The target was ATP synthase subunit delta from Chromatiaceae.

Target sequence: MAEKITIARPYANAVFELAQAQKNYDQWSRVLNVFADLARDSEMQILIDDPRYTSEQLIGLFVEIGGDTVTESAKNFIKILADNRRLSVLPEVAALFEQLRAEIEGTLEVEIISAKPLAEEQLNEIASALKRRLGREVTFSRKTDESLLGGVIIRAGDLVIDGSAIGKLNQLAASLLH

Starting binder sequence: DFIELIKEILRAIIKVFREFRRSGDPPRNREEIKRALYRVYQKIVRKNGVEDPALRKRAEKIFVILLDMLAPRDDFDQ

In silico complex, binder last:
Amino acid sequence: MAEKITIARPYANAVFELAQAQKNYDQWSRVLNVFADLARDSEMQILIDDPRYTSEQLIGLFVEIGGDTVTESAKNFIKILADNRRLSVLPEVAALFEQLRAEIEGTLEVEIISAKPLAEEQLNEIASALKRRLGREVTFSRKTDESLLGGVIIRAGDLVIDGSAIGKLNQLAASLLH
Amino acid sequence: DFIELIKEILRAIIKVFREFRRSGDPPRNREEIKRALYRVYQKIVRKNGVEDPALRKRAEKIFVILLDMLAPRDDFDQ
Repeated sequence: MAEKITIARPYANAVFELAQAQKNYDQWSRVLNVFADLARDSEMQILIDDPRYTSEQLIGLFVEIGGDTVTESAKNFIKILADNRRLSVLPEVAALFEQLRAEIEGTLEVEIISAKPLAEEQLNEIASALKRRLGREVTFSRKTDESLLGGVIIRAGDLVIDGSAIGKLNQLAASLLH
Repeated sequence: DFIELIKEILRAIIKVFREFRRSGDPPRNREEIKRALYRVYQKIVRKNGVEDPALRKRAEKIFVILLDMLAPRDDFDQ
């Protein structure tokens, strides 16, 4: 148990980074849960651990059972595990992946869109204010949008704080019409 | 639900194959093994009411992979 989770950790971290880059956490959760469910089966474990069976045979079995849930990235991942004889740690990989997802979902991802790049000190001030207001840890992604007249737009899940000049003009326009 | 079907197939096929290996009157060749295991496979598919042709095709392909793993041609042609 402990040895398997130690082996699984670098694989789970690598897949999680890939899921972040691809922005497809749900898709990776689905395929990893299928693979983990198979690897938990006692008869499948016997097949996985038997040196008579090739990596290609085991890959074929997992990919065919996974069907439409298996992307090219997932196929490459299962191939890496099979080639290293580490299919047996798939349950631990899936569990660690879900733990990493839960940590990110508990940490609020905040997108900051600005007309000009923000200084690190400005980001730290925004982070501190958001932590106090929302009561959660935050992570930032930065995006520059020169179409803003000035200021910043902060997007935190469903919360949008529009401090842009365009947003302020829209507020003014709405108040003049009513 | 497809995964549970495959697990049931896997367990039944491996169990029957192990019984063949321990039998005092084992199947004489790979074709006899294939036919016996295919009957077990078909019984499970019928029991589970799998009528979708696409699902049946996937399940049968998985059966072929299992057969080739358990009873490879080379082992029985020696």

All structures and binding effects described here were computed, not measured.

## Trial 1: R58K

R58, in the binder's third helix, hydrogen-bonded to the backbone of target I65. Swapping it for lysine probably left the binder holding the target less tightly, and the starting design remained the incumbent. K58 only grazed target E64, I65, G66 and G67. Lysine kept the charge, so arginine's longer reach and hydrogen-bonding head were likely what mattered.

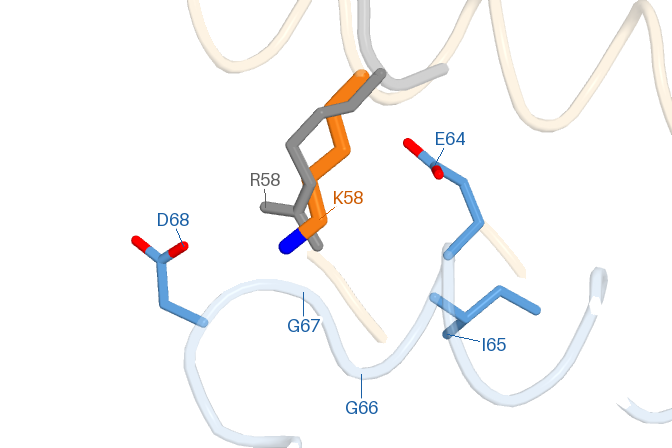
R58K near target E64 to D68, with the old side chain in gray, the new one in orange and target residues in blue. In every panel, a dashed line is a polar contact in that particular model; the discussion ignores those that don't recur across predictions.

## Trial 2: M69F

Binder M69, also in helix 3, packed against target Y53 and Q57. The swap to phenylalanine was predicted to strongly disfavor binding and was dropped. The variant had no reliable pose, so its contacts were unknown. A rigid ring may not have fitted where flexible methionine did.

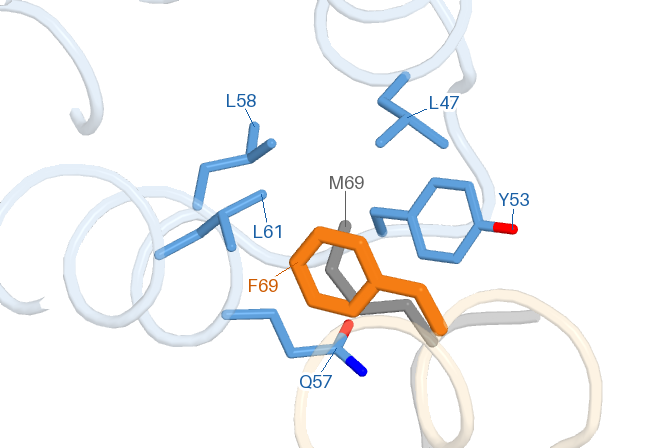
M69F with target L47, Y53, Q57, L58 and L61.

## Trial 3: E4S, R11E and K61L

In binder helix 1, E4 sat near the like charge of target D37, while R11 formed a salt bridge with target D41 and lay against E43. In helix 3, K61 packed and paired with target E64. With all three swaps introduced, predicted affinity fell, and the incumbent stayed.

S4 and E11 made no lasting target contact, and L61 touched target E64 but could not pair with it. Target L47 traded binder I14 for L70 as a partner. The lost salt bridges may have outweighed any relief of repulsion, though no swap was tested separately.

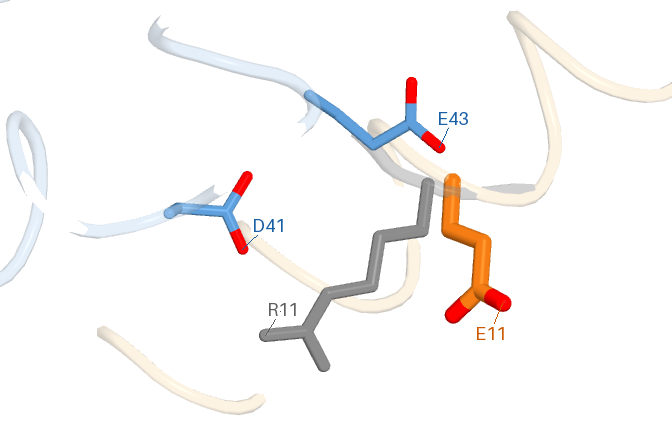
R11E with target D41 and E43.

## Trial 4: M69K

This swap put lysine in place of the binder methionine that rested on target Y53 and Q57. The variant was expected to engage the target far less tightly than the incumbent and was discarded. No dependable pose emerged. Together with M69F, this suggested that the site needed a side chain both flexible and uncharged.

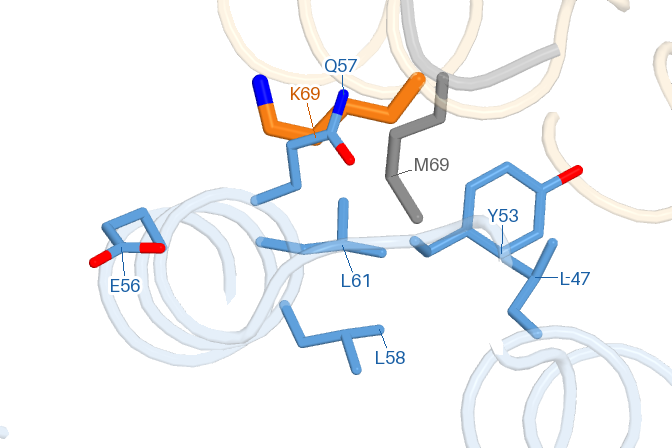
M69K laid onto the earlier design's pose, with target L47, Y53, Q57, L58 and L61.

## Trial 5: K7Y

K7, in binder helix 1, lay against target D37 and D41 and made a salt bridge with D37. The predicted outcome of swapping it for tyrosine was a large loss of affinity, so K7 stayed. The variant could not be placed with confidence. Removing a positive charge from between two aspartates was a plausible cause.

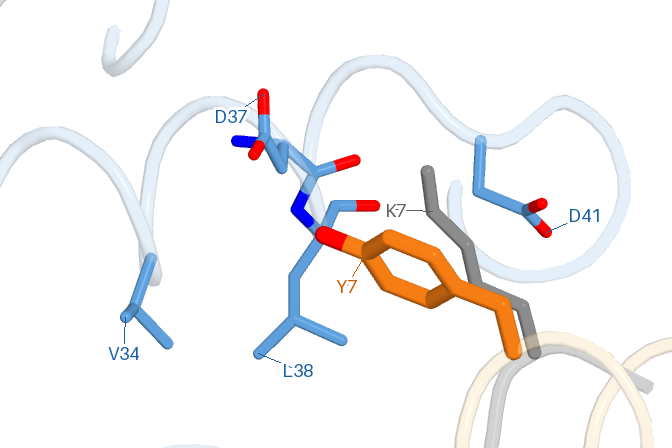
K7Y with target V34, D37, L38 and D41.

## Trial 6: L10F, I62V and L66A

Binder L10, in helix 1, packed against target E43 and M44. In helix 3, I62 rested on target E64 and I65, and L66 just brushed target L47. Together the swaps probably left binding much weaker, and none was kept. The pose was uncertain. Enlarging one nonpolar side chain while shrinking two others may have spoiled the fit, but no single swap could be blamed.

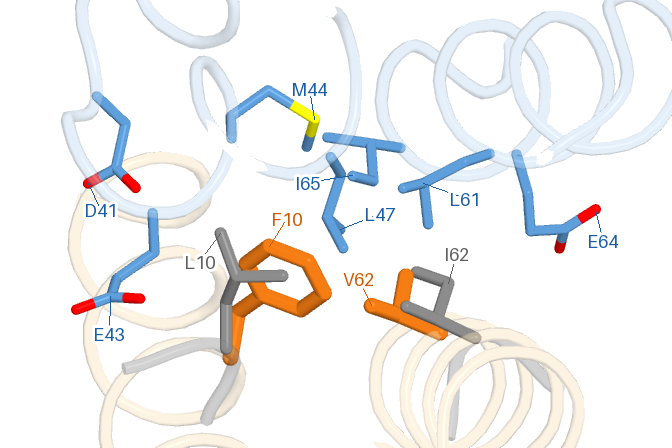
L10F and I62V with target D41, E43, M44, L47, L61, E64 and I65.

## Trial 7: I65M

The binder's own I65, in helix 3, contacted target L61 and E64. Methionine here was predicted to favor binding, and the variant became the incumbent.

M65 kept those contacts and also reached target G60. A longer, unbranched side chain could plausibly settle over the space that glycine leaves on a helix. Elsewhere, binder L10 replaced I14 against target L47, and binder R21 no longer sat near the like charge of target R52, which may also have helped.

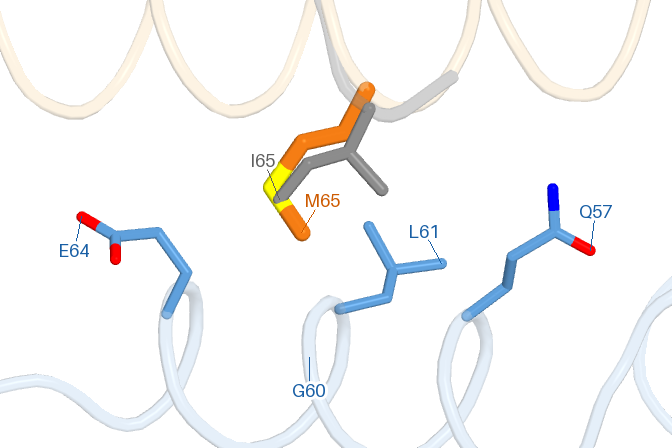
I65M with target Q57, G60, L61 and E64.

## Trial 8: L70F

In the incumbent, L70 of binder helix 3 lay against target L47. With phenylalanine introduced, computed affinity rose, and this design took over, carrying I65M and L70F.

F70 still touched target L47, and binder M69 now did too, while the salt bridge from binder R18 to target E43 disappeared. The gain may have come from closer packing around L47 in this particular design, more than from any need for a ring.

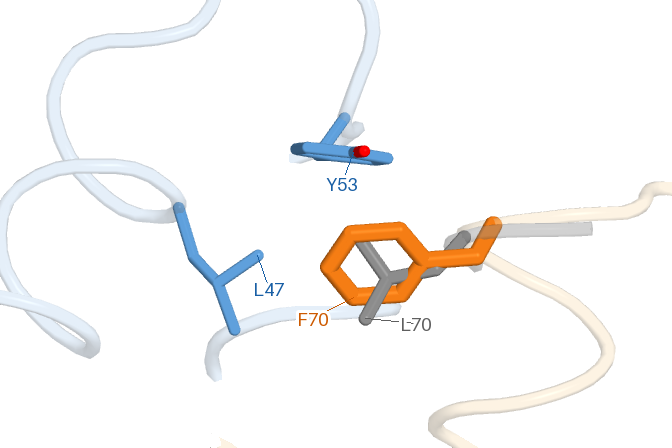
L70F with target L47 and Y53.

## Trial 9: I14F

I14, in binder helix 1, now touched only target E43. The binder bearing phenylalanine there was predicted to engage the target about as tightly as the incumbent, which stayed. F14 spread across target E43, I46 and L47. The patch apparently had room for a ring, but wider contact brought no clear gain.

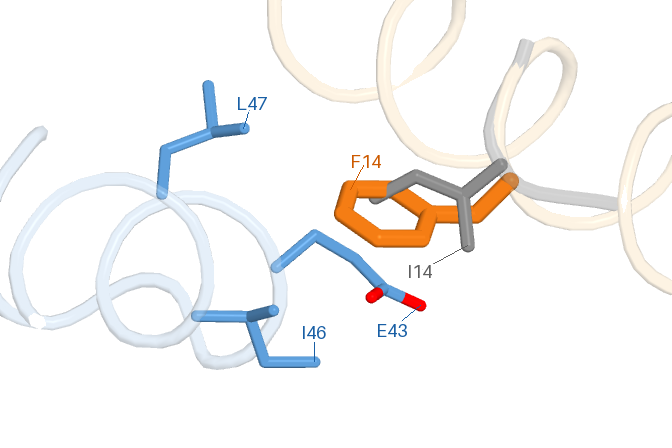
I14F with target E43, I46 and L47.

## Trial 10: F76S

F76, in a loop near the binder's C-terminus, had no stable contact with the target. The prediction for serine was a loss of affinity, and the swap was rejected. S76 made no stable contact either, so the interface did not explain the result. An effect on the binder's own fold was possible.

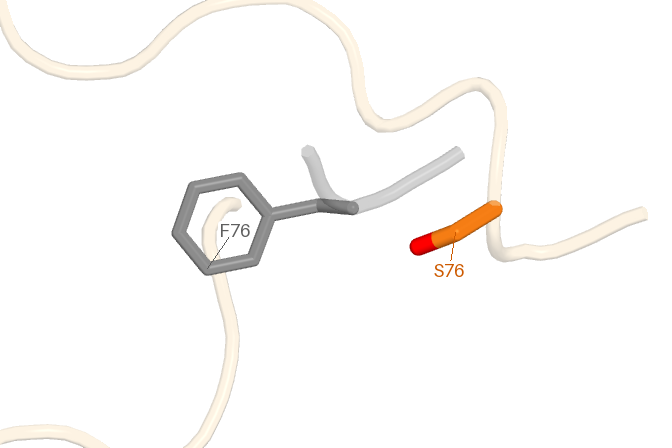
F76S, with the old binder laid onto the new pose and no target residue close enough to draw.

## Trial 11: I6V

I6, in binder helix 1, packed against target I65. The swap to valine probably left binding about as tight, and it was not adopted. V6 still reached target I65, which suggested that isoleucine's extra carbon contributed little.

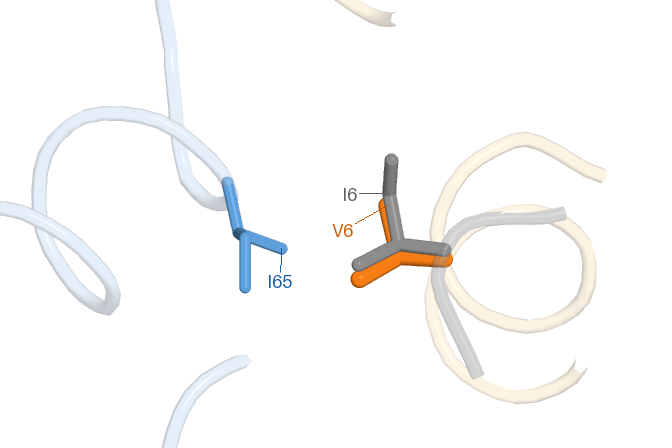
I6V with target I65.

## Trial 12: I3V, I14F and R56L

In binder helix 1, I3 rested on target V34 and I14 on target E43. R56, in helix 3, had no steady partner on the target. The combination was predicted to favor binding, and all three swaps passed into the new incumbent.

V3 lay against target L38 instead of V34, F14 covered target E43, I46 and L47, and L56 remained outside the interface. Binder M69 lost touch with target L47. Since I14F alone had made little difference, the gain likely involved I3V, R56L or an interplay among the swaps.

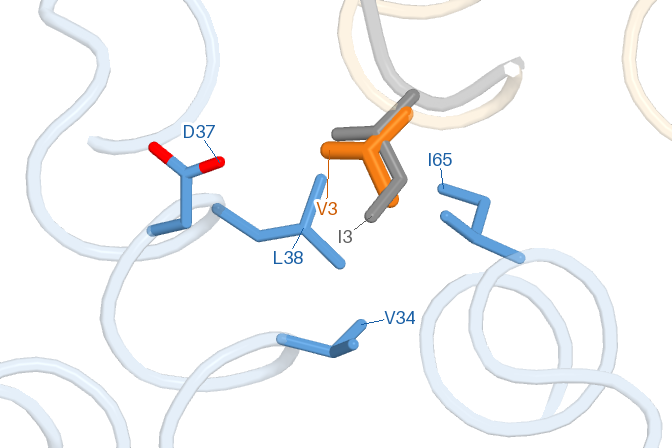
I3V with target V34, D37, L38 and I65.

## Trial 13: F70L

This swap returned binder F70, which packed against target L47, to leucine. Predicted affinity held roughly steady, and the incumbent kept F70. L70 also contacted target L47, and binder R11 regained a salt bridge with target D41. The ring's earlier advantage seemed to depend on context, perhaps because binder F14 now covered L47 as well.

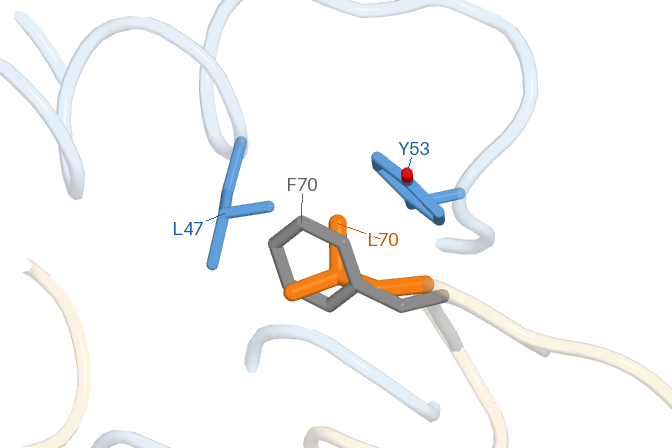
F70L with target L47 and Y53.

## Trial 14: I6V

Binder I6, still resting on target I65, was swapped for valine in the newer incumbent. The variant was expected to engage the target about as tightly, and I6 was retained. V6 preserved the contact, so either branched side chain appeared adequate.

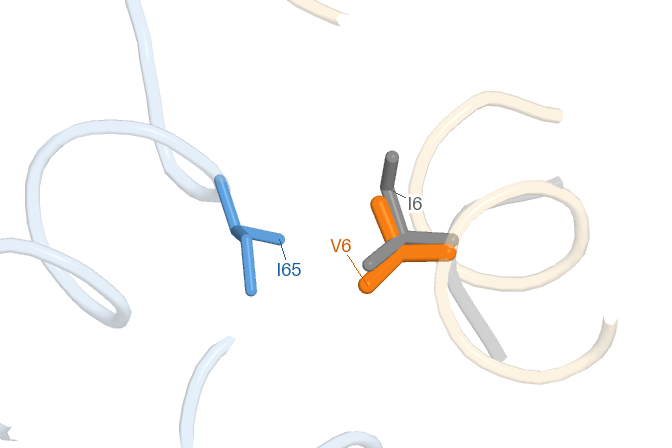
I6V with target I65.

## Trial 15: F2W, K7D and R58E

Binder F2, in helix 1, only skimmed target I65, while K7 lay against target D37 and D41 and paired with D37. Binder R58 hydrogen-bonded to the backbone of target E64 and I65. The predicted outcome was a large loss of affinity, and the incumbent stood.

No trustworthy pose was found. Aspartate at position 7 would have faced acidic residues, and glutamate at 58 could not have donated hydrogen bonds to backbone carbonyls. Both ideas fitted the earlier K7Y and R58K results, though the three swaps were not separated.

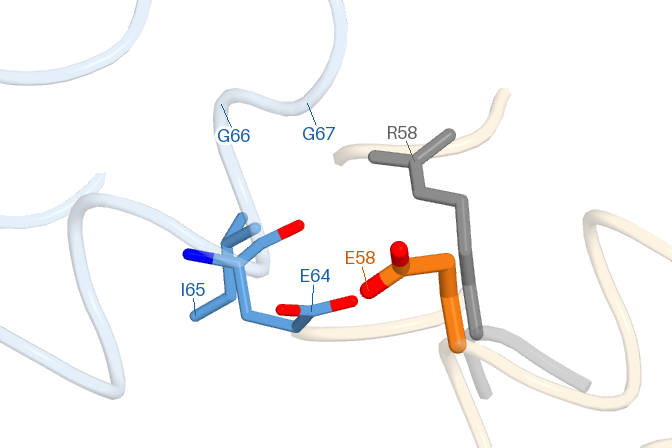
R58E laid onto the earlier design's pose, with target E64, I65, G66 and G67.

## Trial 16: V45I

V45, in binder helix 2, made no lasting contact with the target. Isoleucine there probably left binding about the same and was not carried forward. I45 also stayed off the interface, a likely reason the swap mattered little. A salt bridge from binder R11 to target D41 appeared without clear benefit.

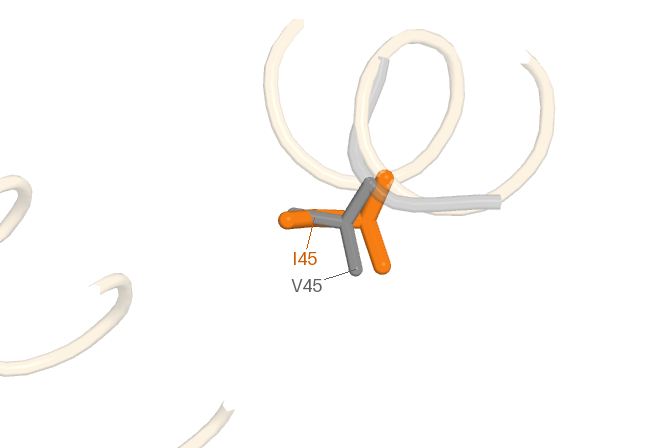
V45I, with no target residue close enough to draw.

## Trial 17: E19S

E19, in binder helix 1, had no regular partner on the target. Serine was predicted to have a roughly neutral influence on binding, and the incumbent was unchanged. S19 did not engage the target either, consistent with a position that played little part in binding.

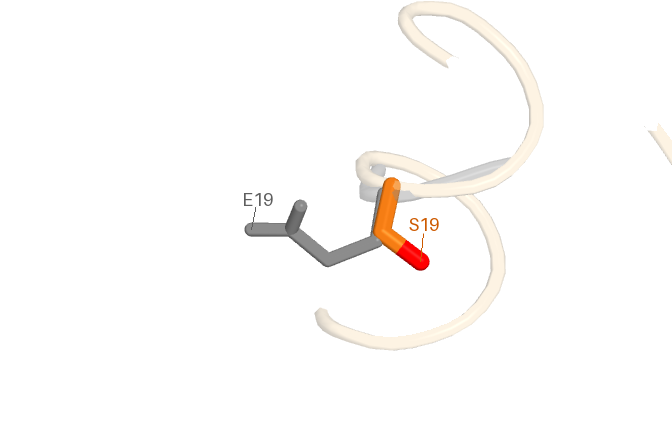
E19S, with no target residue close enough to draw.

## The final design and the target's preferences

The best design was the incumbent from trial 12, carrying I3V, I14F, R56L, I65M and L70F. It was predicted to bind far more tightly than the start, with a confidently modelled interface.

Final binder sequence: DFVELIKEILRAIFKVFREFRRSGDPPRNREEIKRALYRVYQKIVRKNGVEDPALLKRAEKIFVMLLDMFAPRDDFDQ

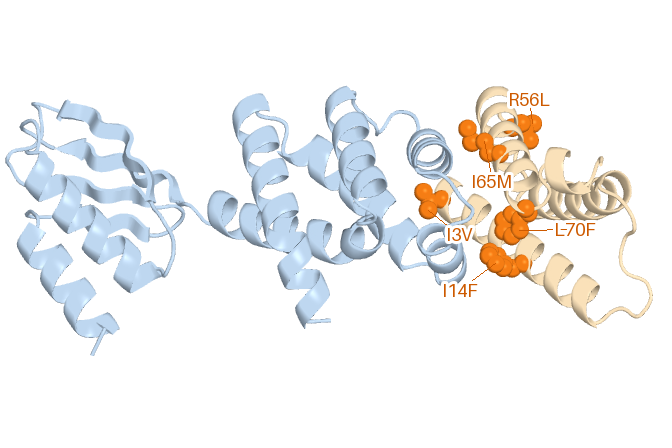
The final complex, with the target in pale blue, the binder in pale orange and side chains that differ from the start as orange spheres.

The predictions favored a nonpolar face built from binder helices 1 and 3. Methionine suited position 65, over target G60, L61 and E64, and position 69, against target Y53, Q57 and L61. Binder L10, F14 and F70 gathered around target L47, while V3, I6, I62 and L66 met target L38, I65, E64 and L61, respectively. Position 6 accepted isoleucine or valine, position 14 isoleucine or phenylalanine, and position 70, in the final design, leucine or phenylalanine.

Around that face, the predictions favored positive side chains: lysine at binder position 7 for target D37, and arginine at 58 for the backbone of target E64 and I65. Binder K61 paired with target E64, though its contribution was never isolated.

The predictions argued against phenylalanine or lysine at binder position 69, tyrosine at 7, lysine at 58 and, for reasons the contacts did not reveal, serine at 76. Acidic residues at 7, 11 or 58 and resized side chains at 10, 62 and 66 also looked unfavorable, on the weaker evidence of combined swaps.